# Side-chain swaps in a minibinder against a HEPN domain-containing protein

A tyrosine on a β-strand marked the binding site on this HEPN domain-containing protein from Pseudomonadota, offering both its ring and its backbone to a 63-residue minibinder. All structures and binding effects described here came from computation rather than measurement.

Target sequence: MGIKGETCIGFLESSQEFLLSAELVLNKTHGVFLPAYFLLGRSIELSLKAFLLHRGLPIKELRKKKYGHNLVTLLNESLNKGIEKEIAINNVEKGVIELLSYDYADKRFEYRITGGQYCLPLIDVTCEIAKKLAFMDLNNLCYPD

Starting binder: MRISIKELKELAERIRNGDPPEPQDVLVYDDNGRQVLSIIIIGDPKPPAADQILRYLDAVEAQ

Co-folded model of the target and the binder:
Amino acid sequence: MGIKGETCIGFLESSQEFLLSAELVLNKTHGVFLPAYFLLGRSIELSLKAFLLHRGLPIKELRKKKYGHNLVTLLNESLNKGIEKEIAINNVEKGVIELLSYDYADKRFEYRITGGQYCLPLIDVTCEIAKKLAFMDLNNLCYPD
Amino acid sequence: MRISIKELKELAERIRNGDPPEPQDVLVYDDNGRQVLSIIIIGDPKPPAADQILRYLDAVEAQ
Repeated sequence: MGIKGETCIGFLESSQEFLLSAELVLNKTHGVFLPAYFLLGRSIELSLKAFLLHRGLPIKELRKKKYGHNLVTLLNESLNKGIEKEIAINNVEKGVIELLSYDYADKRFEYRITGGQYCLPLIDVTCEIAKKLAFMDLNNLCYPD
Repeated sequence: MRISIKELKELAERIRNGDPPEPQDVLVYDDNGRQVLSIIIIGDPKPPAADQILRYLDAVEAQ
């Protein structure tokens, strides 16, 4: 319920909810559907934040502007803290997150802008990496020693 | 419009060099006919999207 707020478990469960929401939407839509990219971006954001909390980054630090919705910053910090020991992220998947972040961090999937450019990674690959992150093993990640 | 990885790299280089192409919607395929990226271009590209595109394409070609 509400007890899972801004904790490792709370972020990871919320990430799973955004991923499920994206999957439900994609099952009913055709062609490019920008709201799906928003939902997947939010899932990825929350998964990376869950990992960083597990590795000891304080919630206060995660609220700072440099992290926020910047998936590249979150990914780079997660790589620095050893996320690749927990899940495999190849260079193509890192590139997908980087492409996604370009539009996601500026809220372009929730506030569509006229005259802007969208560079959209493949939705299937985006779902795949979002799922890998959202289902990180909670027992290994969320139990501090 | 359908383009190759090579053609998108050329387009990204133009964007990086301040000579962006006219707005167009493109789908990107590898030499085997598999789609590797969807790009929707509605207006002038923002830097540094060209760098992100090039890094992604390099990763795709290296796997």

The binder's third strand paired with the target strand carrying that tyrosine, Tyr118, while its second helix lay along the target's helical residues from Asn91 to Tyr102. Each round modified the working design, meaning the best binder so far.

## Round 1: Lys46Glu + Gln52Pro

The binder's loop residue Lys46 rested on target Tyr102 near the like charge of Arg108, and its helical Gln52 touched target Glu98. The pair of swaps likely disfavored complex formation and was dropped. No reliable bound arrangement emerged, although proline may have disrupted the helix.

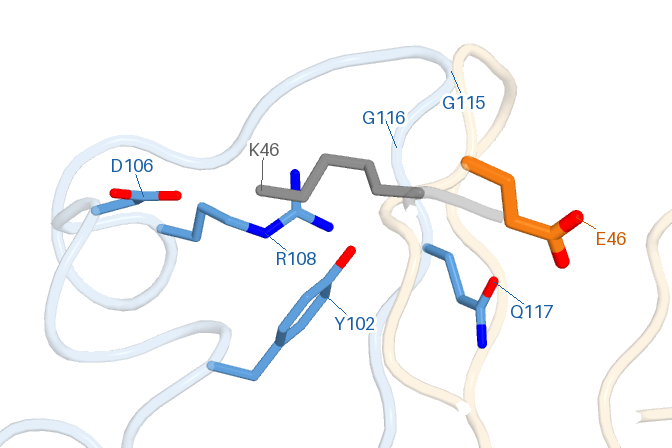
Lys46Glu overlaid on the earlier pose, with the old side chain gray, the new one orange and target residues, including Tyr102 and Arg108, blue. Dashes in these pictures mark polar contacts in a single prediction; only those that persist from model to model count as bonds in the text.

## Round 2: Ser38Leu + Asp44Gln + Lys46Glu

Binder Ser38 shared a backbone hydrogen bond with target Leu120. In the binder's loop, Asp44 grazed target Gly115 and Lys46 sat near target Arg108. Predicted binding went up, and all three swaps were kept.

Leu38 added packing against target Val32 and Leu120, while Gln44 and Glu46 formed backbone hydrogen bonds with target Gly116 and Gln117, respectively. Nonpolar burial and relief of charge repulsion were both plausible contributors.

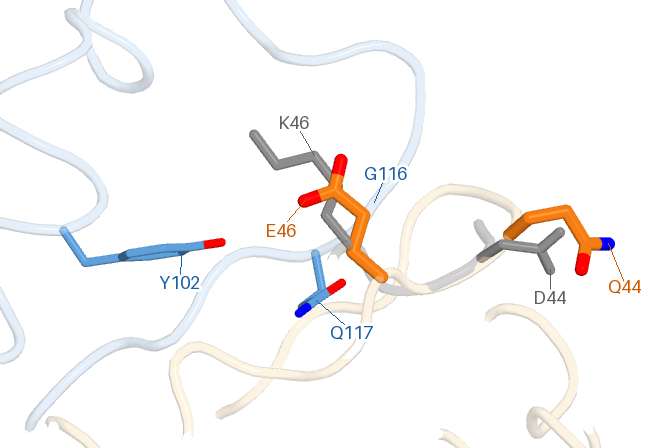
Lys46Glu and Asp44Gln near target Tyr102, Gly116 and Gln117, with the old binder overlaid on the new pose.

## Round 3: Glu46Arg

Binder Glu46 made a backbone hydrogen bond to target Gln117. The arginine variant underperformed the working design in modelled binding and was discarded. That bond disappeared and a positive charge returned beside target Arg108, suggesting repulsion.

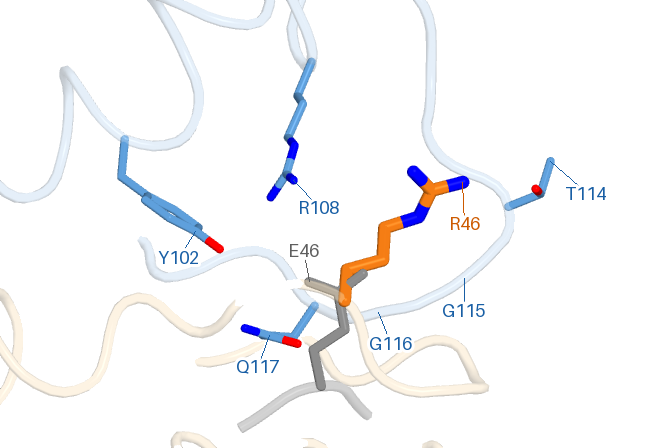
Glu46Arg beside target Tyr102, Arg108 and Gln117.

## Round 4: Gln44Leu

Binder Gln44 bonded to target Gly116, backbone to backbone. With leucine there, engagement was predicted to be preserved, and Gln44 stayed. Leu44 only brushed target Gly116 and Gln117, so the lost bond apparently mattered little.

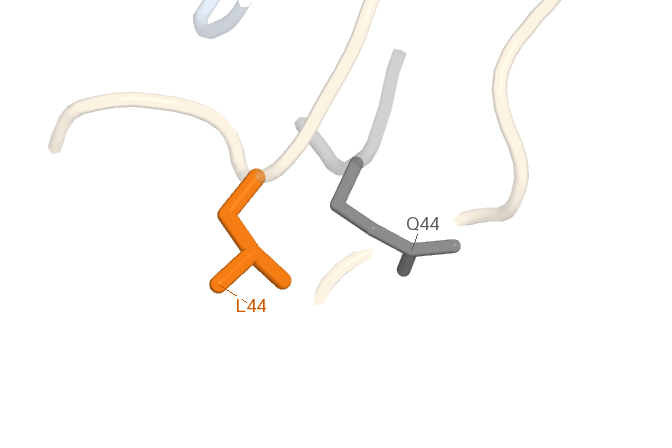
Gln44Leu, with no target residue near enough to draw.

## Round 5: Ile40Gln + Gln63Ile

On the binder's strand, Ile40 contacted target Val32, Tyr118 and Leu120; at its terminus, Gln63 touched target Val92. These swaps likely disfavored complex formation and were set aside.

Ile63 still met target Val92. Gln40 maintained the strand pairing but lost target Val32 and Leu120, suggesting that an amide suited this nonpolar patch poorly.

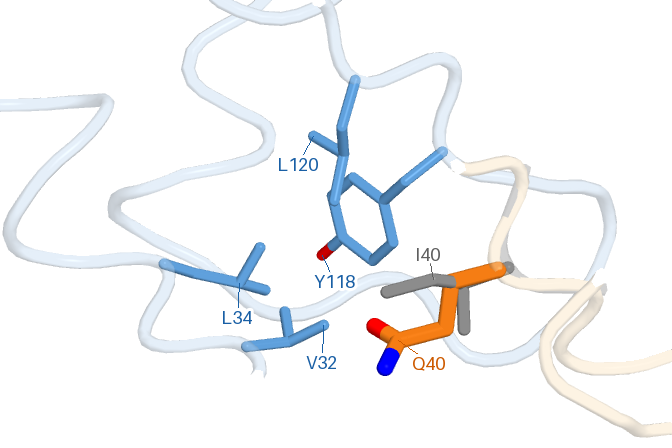
Ile40Gln among target Val32, Leu34, Tyr118 and Leu120.

## Round 6: Tyr56Ser

The binder's helical Tyr56 covered target Gly95, Val96 and Leu99. Computed binding went down, so tyrosine remained.

Ser56 touched target Leu99 and Cys119, and neighboring contacts shifted. Glycine leaves a hollow on a helix surface, which an aromatic ring probably filled better than serine could.

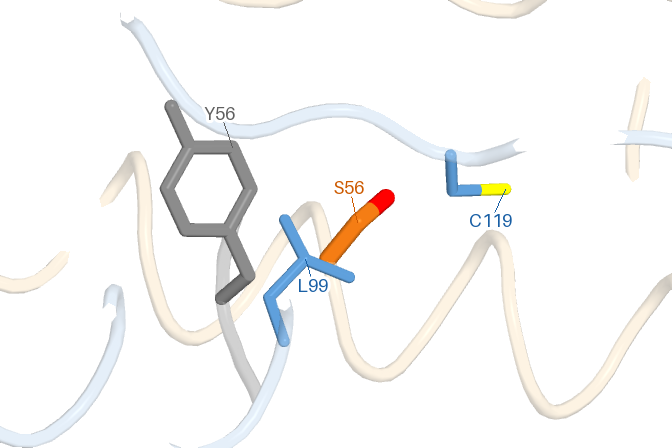
Tyr56Ser near target Leu99 and Cys119, with the old binder overlaid on the new pose.

## Round 7: Ile40Thr + Ile42Ser

Binder Ile40 occupied the patch around target Val32, while Ile42 in the following loop lay against target Ile113, Thr114, Gly115 and Tyr118. The variant's predicted binding fell far below that of the working design, which stood unchanged. The complex could not be modelled with confidence; two smaller, polar side chains may have removed too much hydrophobic surface.

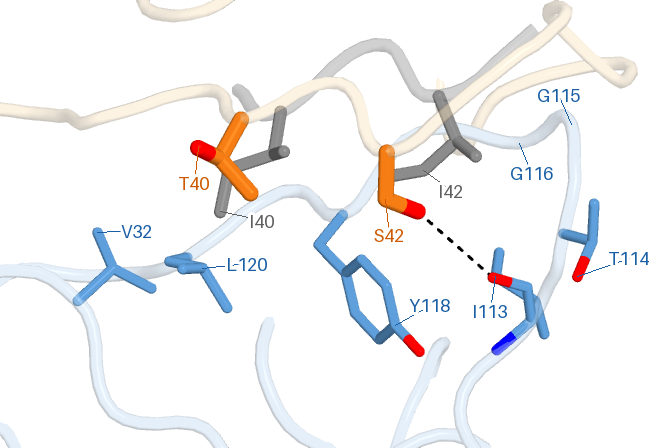
Ile40Thr and Ile42Ser with target Val32, Ile113, Tyr118 and Leu120.

## Round 8: Glu46Asp + Tyr56Ser

Binder Glu46 bonded to target Gln117, and binder Tyr56 lay over target Gly95, Val96 and Leu99. With both swaps, engagement was expected to be impaired, and neither was retained.

Asp46 found no lasting contact, and Ser56 reached only target Leu99. Tyr56Ser had been unfavorable alone, so any cost of the shorter acid remained unresolved.

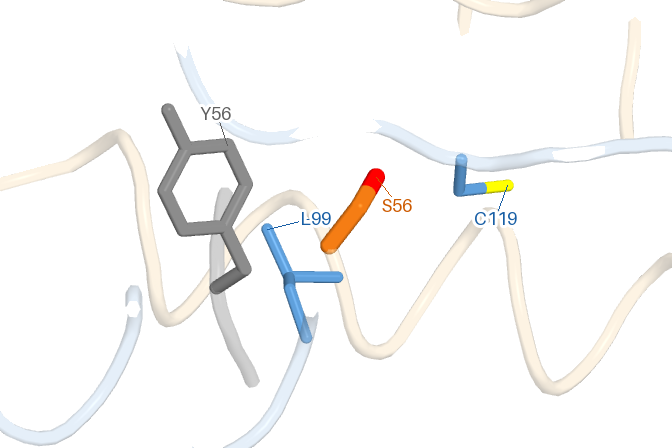
Tyr56Ser beside target Leu99 and Cys119, with the previous binder superimposed on the new pose.

## Round 9: Arg55Ala

The binder's helical Arg55 formed a salt bridge with target Glu98. Arg55Ala likely left complex formation unaffected and was not adopted. Alanine made no persistent contact, suggesting that the bridge contributed little, as is common where water competes for charges.

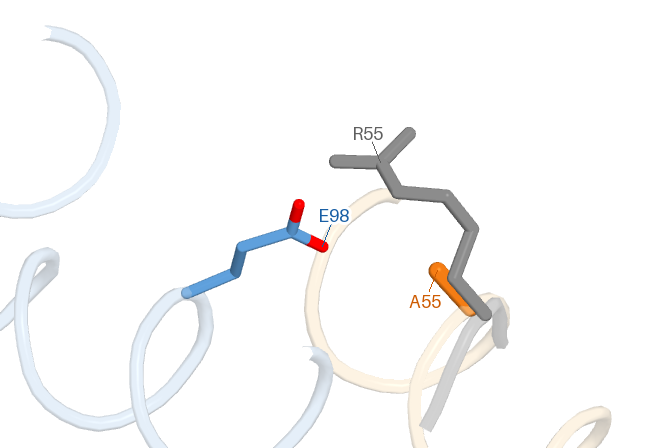
Arg55Ala opposite target Glu98.

## Round 10: Gln44His + Gln52His + Tyr56Met

Binder Gln44 bonded to target Gly116, while binder Gln52 and Tyr56 both leaned on target Leu99. Predicted binding dropped sharply, and the set was rejected. No dependable pose was available to explain the drop. Loss of the ring at position 56 was a candidate cause, but was not isolated here.

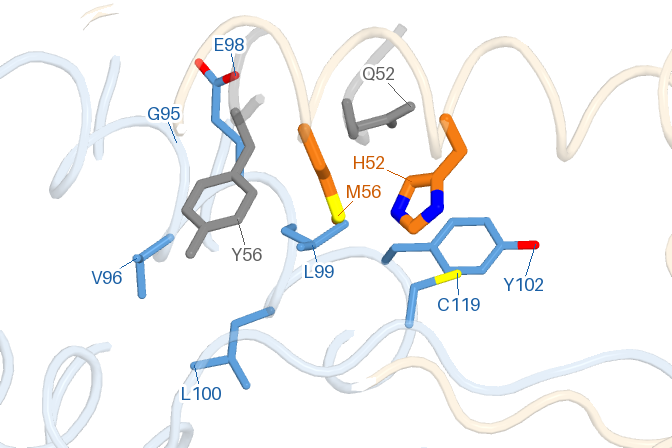
Tyr56Met and Gln52His overlaid on the earlier pose, near target Gly95, Leu99 and Tyr102.

## Round 11: Arg55Asn

Binder Arg55 still paired with target Glu98. The asparagine variant paralleled the working design in computed binding, and arginine stayed. Asn55 held no stable contact, again implying a dispensable salt bridge.

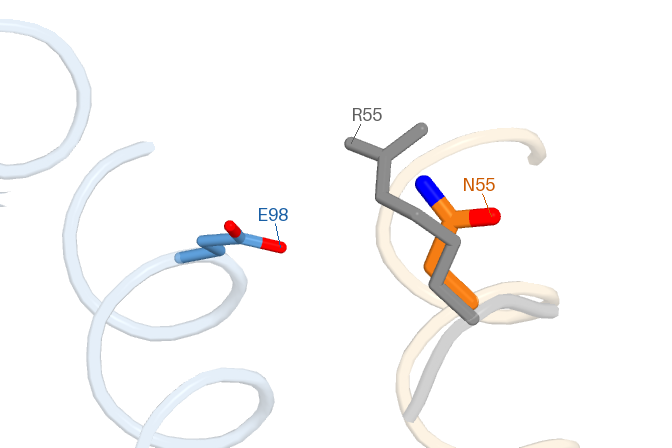
Arg55Asn opposite target Glu98.

## Round 12: Ile42Leu + Gln52His

Binder Ile42 sat between the target's Ile113–Gly116 loop and Tyr118, and binder Gln52 touched target Leu99. With these swaps, engagement was predicted to be greatly enhanced, and both were carried forward.

Leu42 kept the same partners, whereas His52 spread across target Glu98, Leu99 and Tyr102. Binder Leu37 also gained packing against target Cys119 and Leu120. The flat imidazole, leucine's different branching or both may have improved the fit.

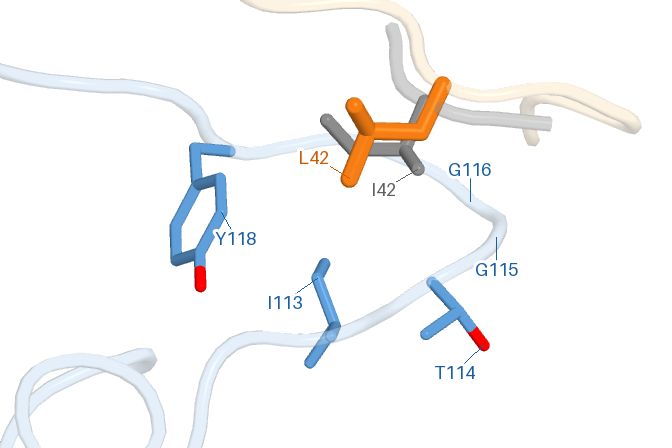
Ile42Leu against target Ile113 through Gly116 and Tyr118.

## Round 13: His52Pro

Binder His52 contacted target Glu98, Leu99 and Tyr102. Proline likely disfavored complex formation strongly, so histidine remained.

Pro52 scarcely reached target Glu98 and Leu99, and binder Leu37 lost its packing. Lacking a backbone amide hydrogen, proline probably strained the helix as well as removing contact surface.

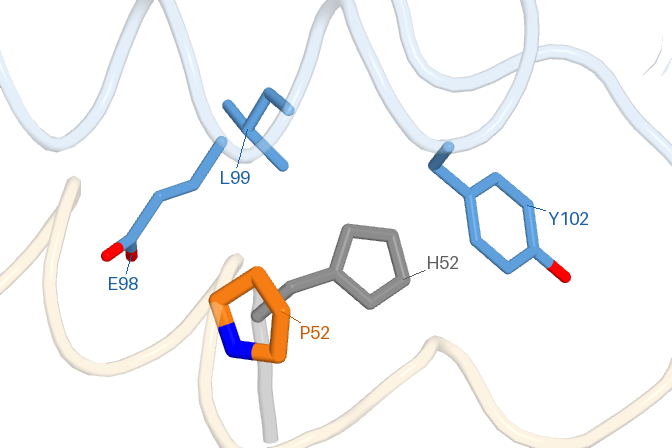
His52Pro facing target Glu98, Leu99 and Tyr102.

## Round 14: Leu37Ala + Glu46Lys + Arg55Leu

The binder's strand residue Leu37 touched target Leu99, Cys119 and Leu120; its Glu46 and Arg55 engaged target Gln117 and Glu98, respectively. Modelled binding went down steeply, and none of the swaps was kept.

All three replacements made only glancing contact. Since position 55 had tolerated other changes, lost leucine packing and a positive charge at position 46 were the likelier causes.

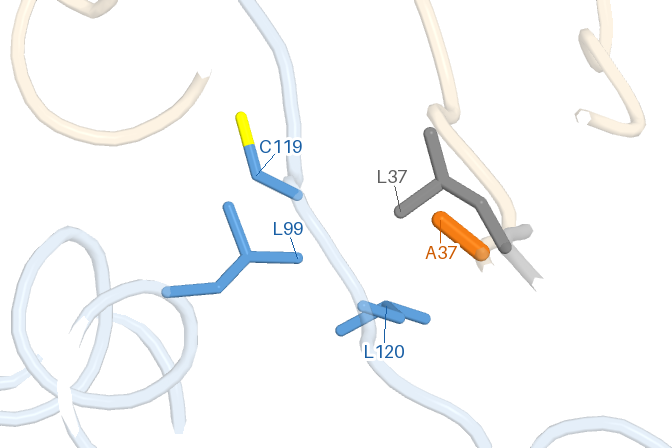
Leu37Ala near target Leu99, Cys119 and Leu120.

## Round 15: Pro21Ile

Pro21 lay in a binder loop without sustained target contact. The isoleucine variant outperformed the working design in predicted binding and replaced it.

Ile21 made no sustained contact either, leaving no direct explanation. Elsewhere, binder Glu46 gained a salt bridge with target Arg108 and a hydrogen bond to target Tyr102, while binder Leu37 and Leu38 shed some packing. The binder may have settled differently on the site.

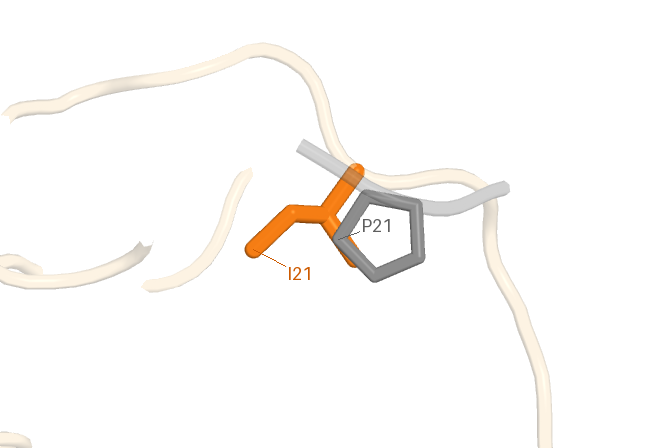
Pro21Ile, with the old binder overlaid on the new pose and no target residue close enough to show.

## Round 16: Gln35Ile + Glu46Ser

The binder's loop residue Gln35 touched target Leu122, and its Glu46 linked target Tyr102, Arg108 and Gln117. With both swaps, engagement was expected to be impaired, and they were dropped.

Ile35 still met target Leu122, but Ser46 retained only the backbone hydrogen bond to target Gln117. Serine presumably lacked the reach and charge to replace glutamate.

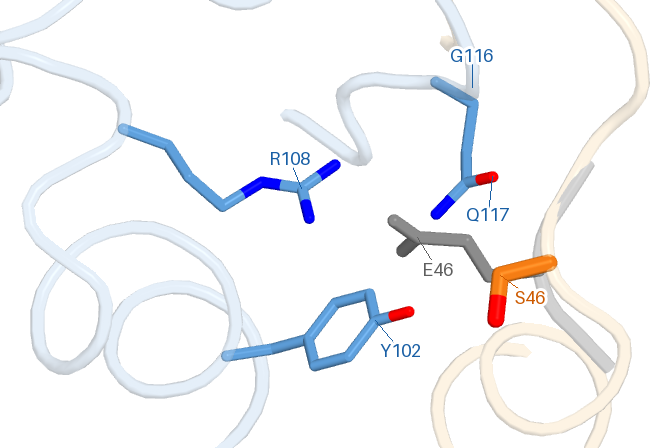
Glu46Ser among target Tyr102, Arg108, Gly116 and Gln117.

## Round 17: Ile40Tyr + Gly43Pro

Binder Ile40 rested on target Val32 and Leu120, and binder Gly43 bonded to the backbone of target Gly116. The combination likely disfavored complex formation heavily and was discarded.

Both positions kept their contacts and Tyr40 added packing against target Tyr118, so these contacts did not explain the loss. Crowding by tyrosine or loop strain from proline was possible.

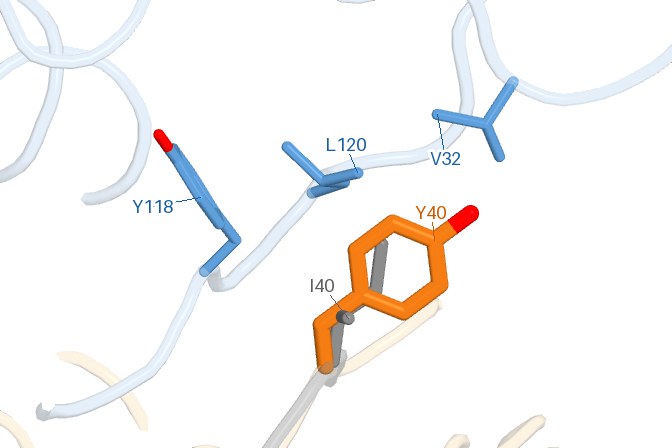
Ile40Tyr against target Val32, Tyr118 and Leu120.

## Round 18: Leu37Phe + Ile40Val

Binder Leu37 and Ile40 both touched target Leu120, with Ile40 also reaching target Val32. The variant underperformed the working design in computed binding and was not kept.

Phe37 added contact with target Leu99 and Cys119, whereas Val40 held only its backbone bond to target Tyr118. The shorter side chain may have underfilled the patch, although a cost from phenylalanine could not be excluded.

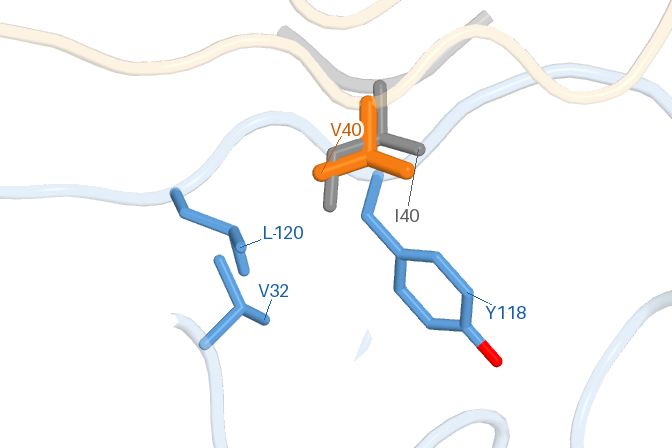
Ile40Val beside target Val32, Tyr118 and Leu120.

## The final design

The best design came from round 15 and carried Pro21Ile + Ser38Leu + Ile42Leu + Asp44Gln + Lys46Glu + Gln52His. Its predicted binding was far better than that of the starting binder, and its interface was modelled with confidence.

Final sequence: MRISIKELKELAERIRNGDPIEPQDVLVYDDNGRQVLLIIILGQPEPPAADHILRYLDAVEAQ

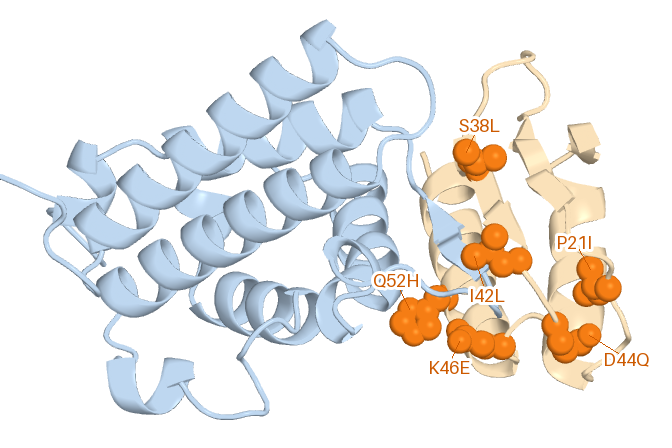
The final complex, with the target pale blue, the binder pale orange and side chains that differ from the start as orange spheres.

## What the target wants from a binder

The predictions favored a binder strand paired with target Tyr118 and Leu120 and lined with nonpolar side chains. The best arrangement had leucine at binder positions 37, 38 and 42, isoleucine at 40 and glycine at 43, although these positions were only changed in combinations. On the binder's helix, the preference was for rings: histidine at 52 against target Tyr102, and tyrosine at 56 over target Gly95. Glutamate at 46 complemented target Arg108, and isoleucine at 21 appeared to help indirectly.

Binder positions 44 and 55 tolerated the single swaps tried. The predictions argued against a positive charge at 46, proline at 52 and a small side chain at 56, and every variant that replaced Ile40 fared worse.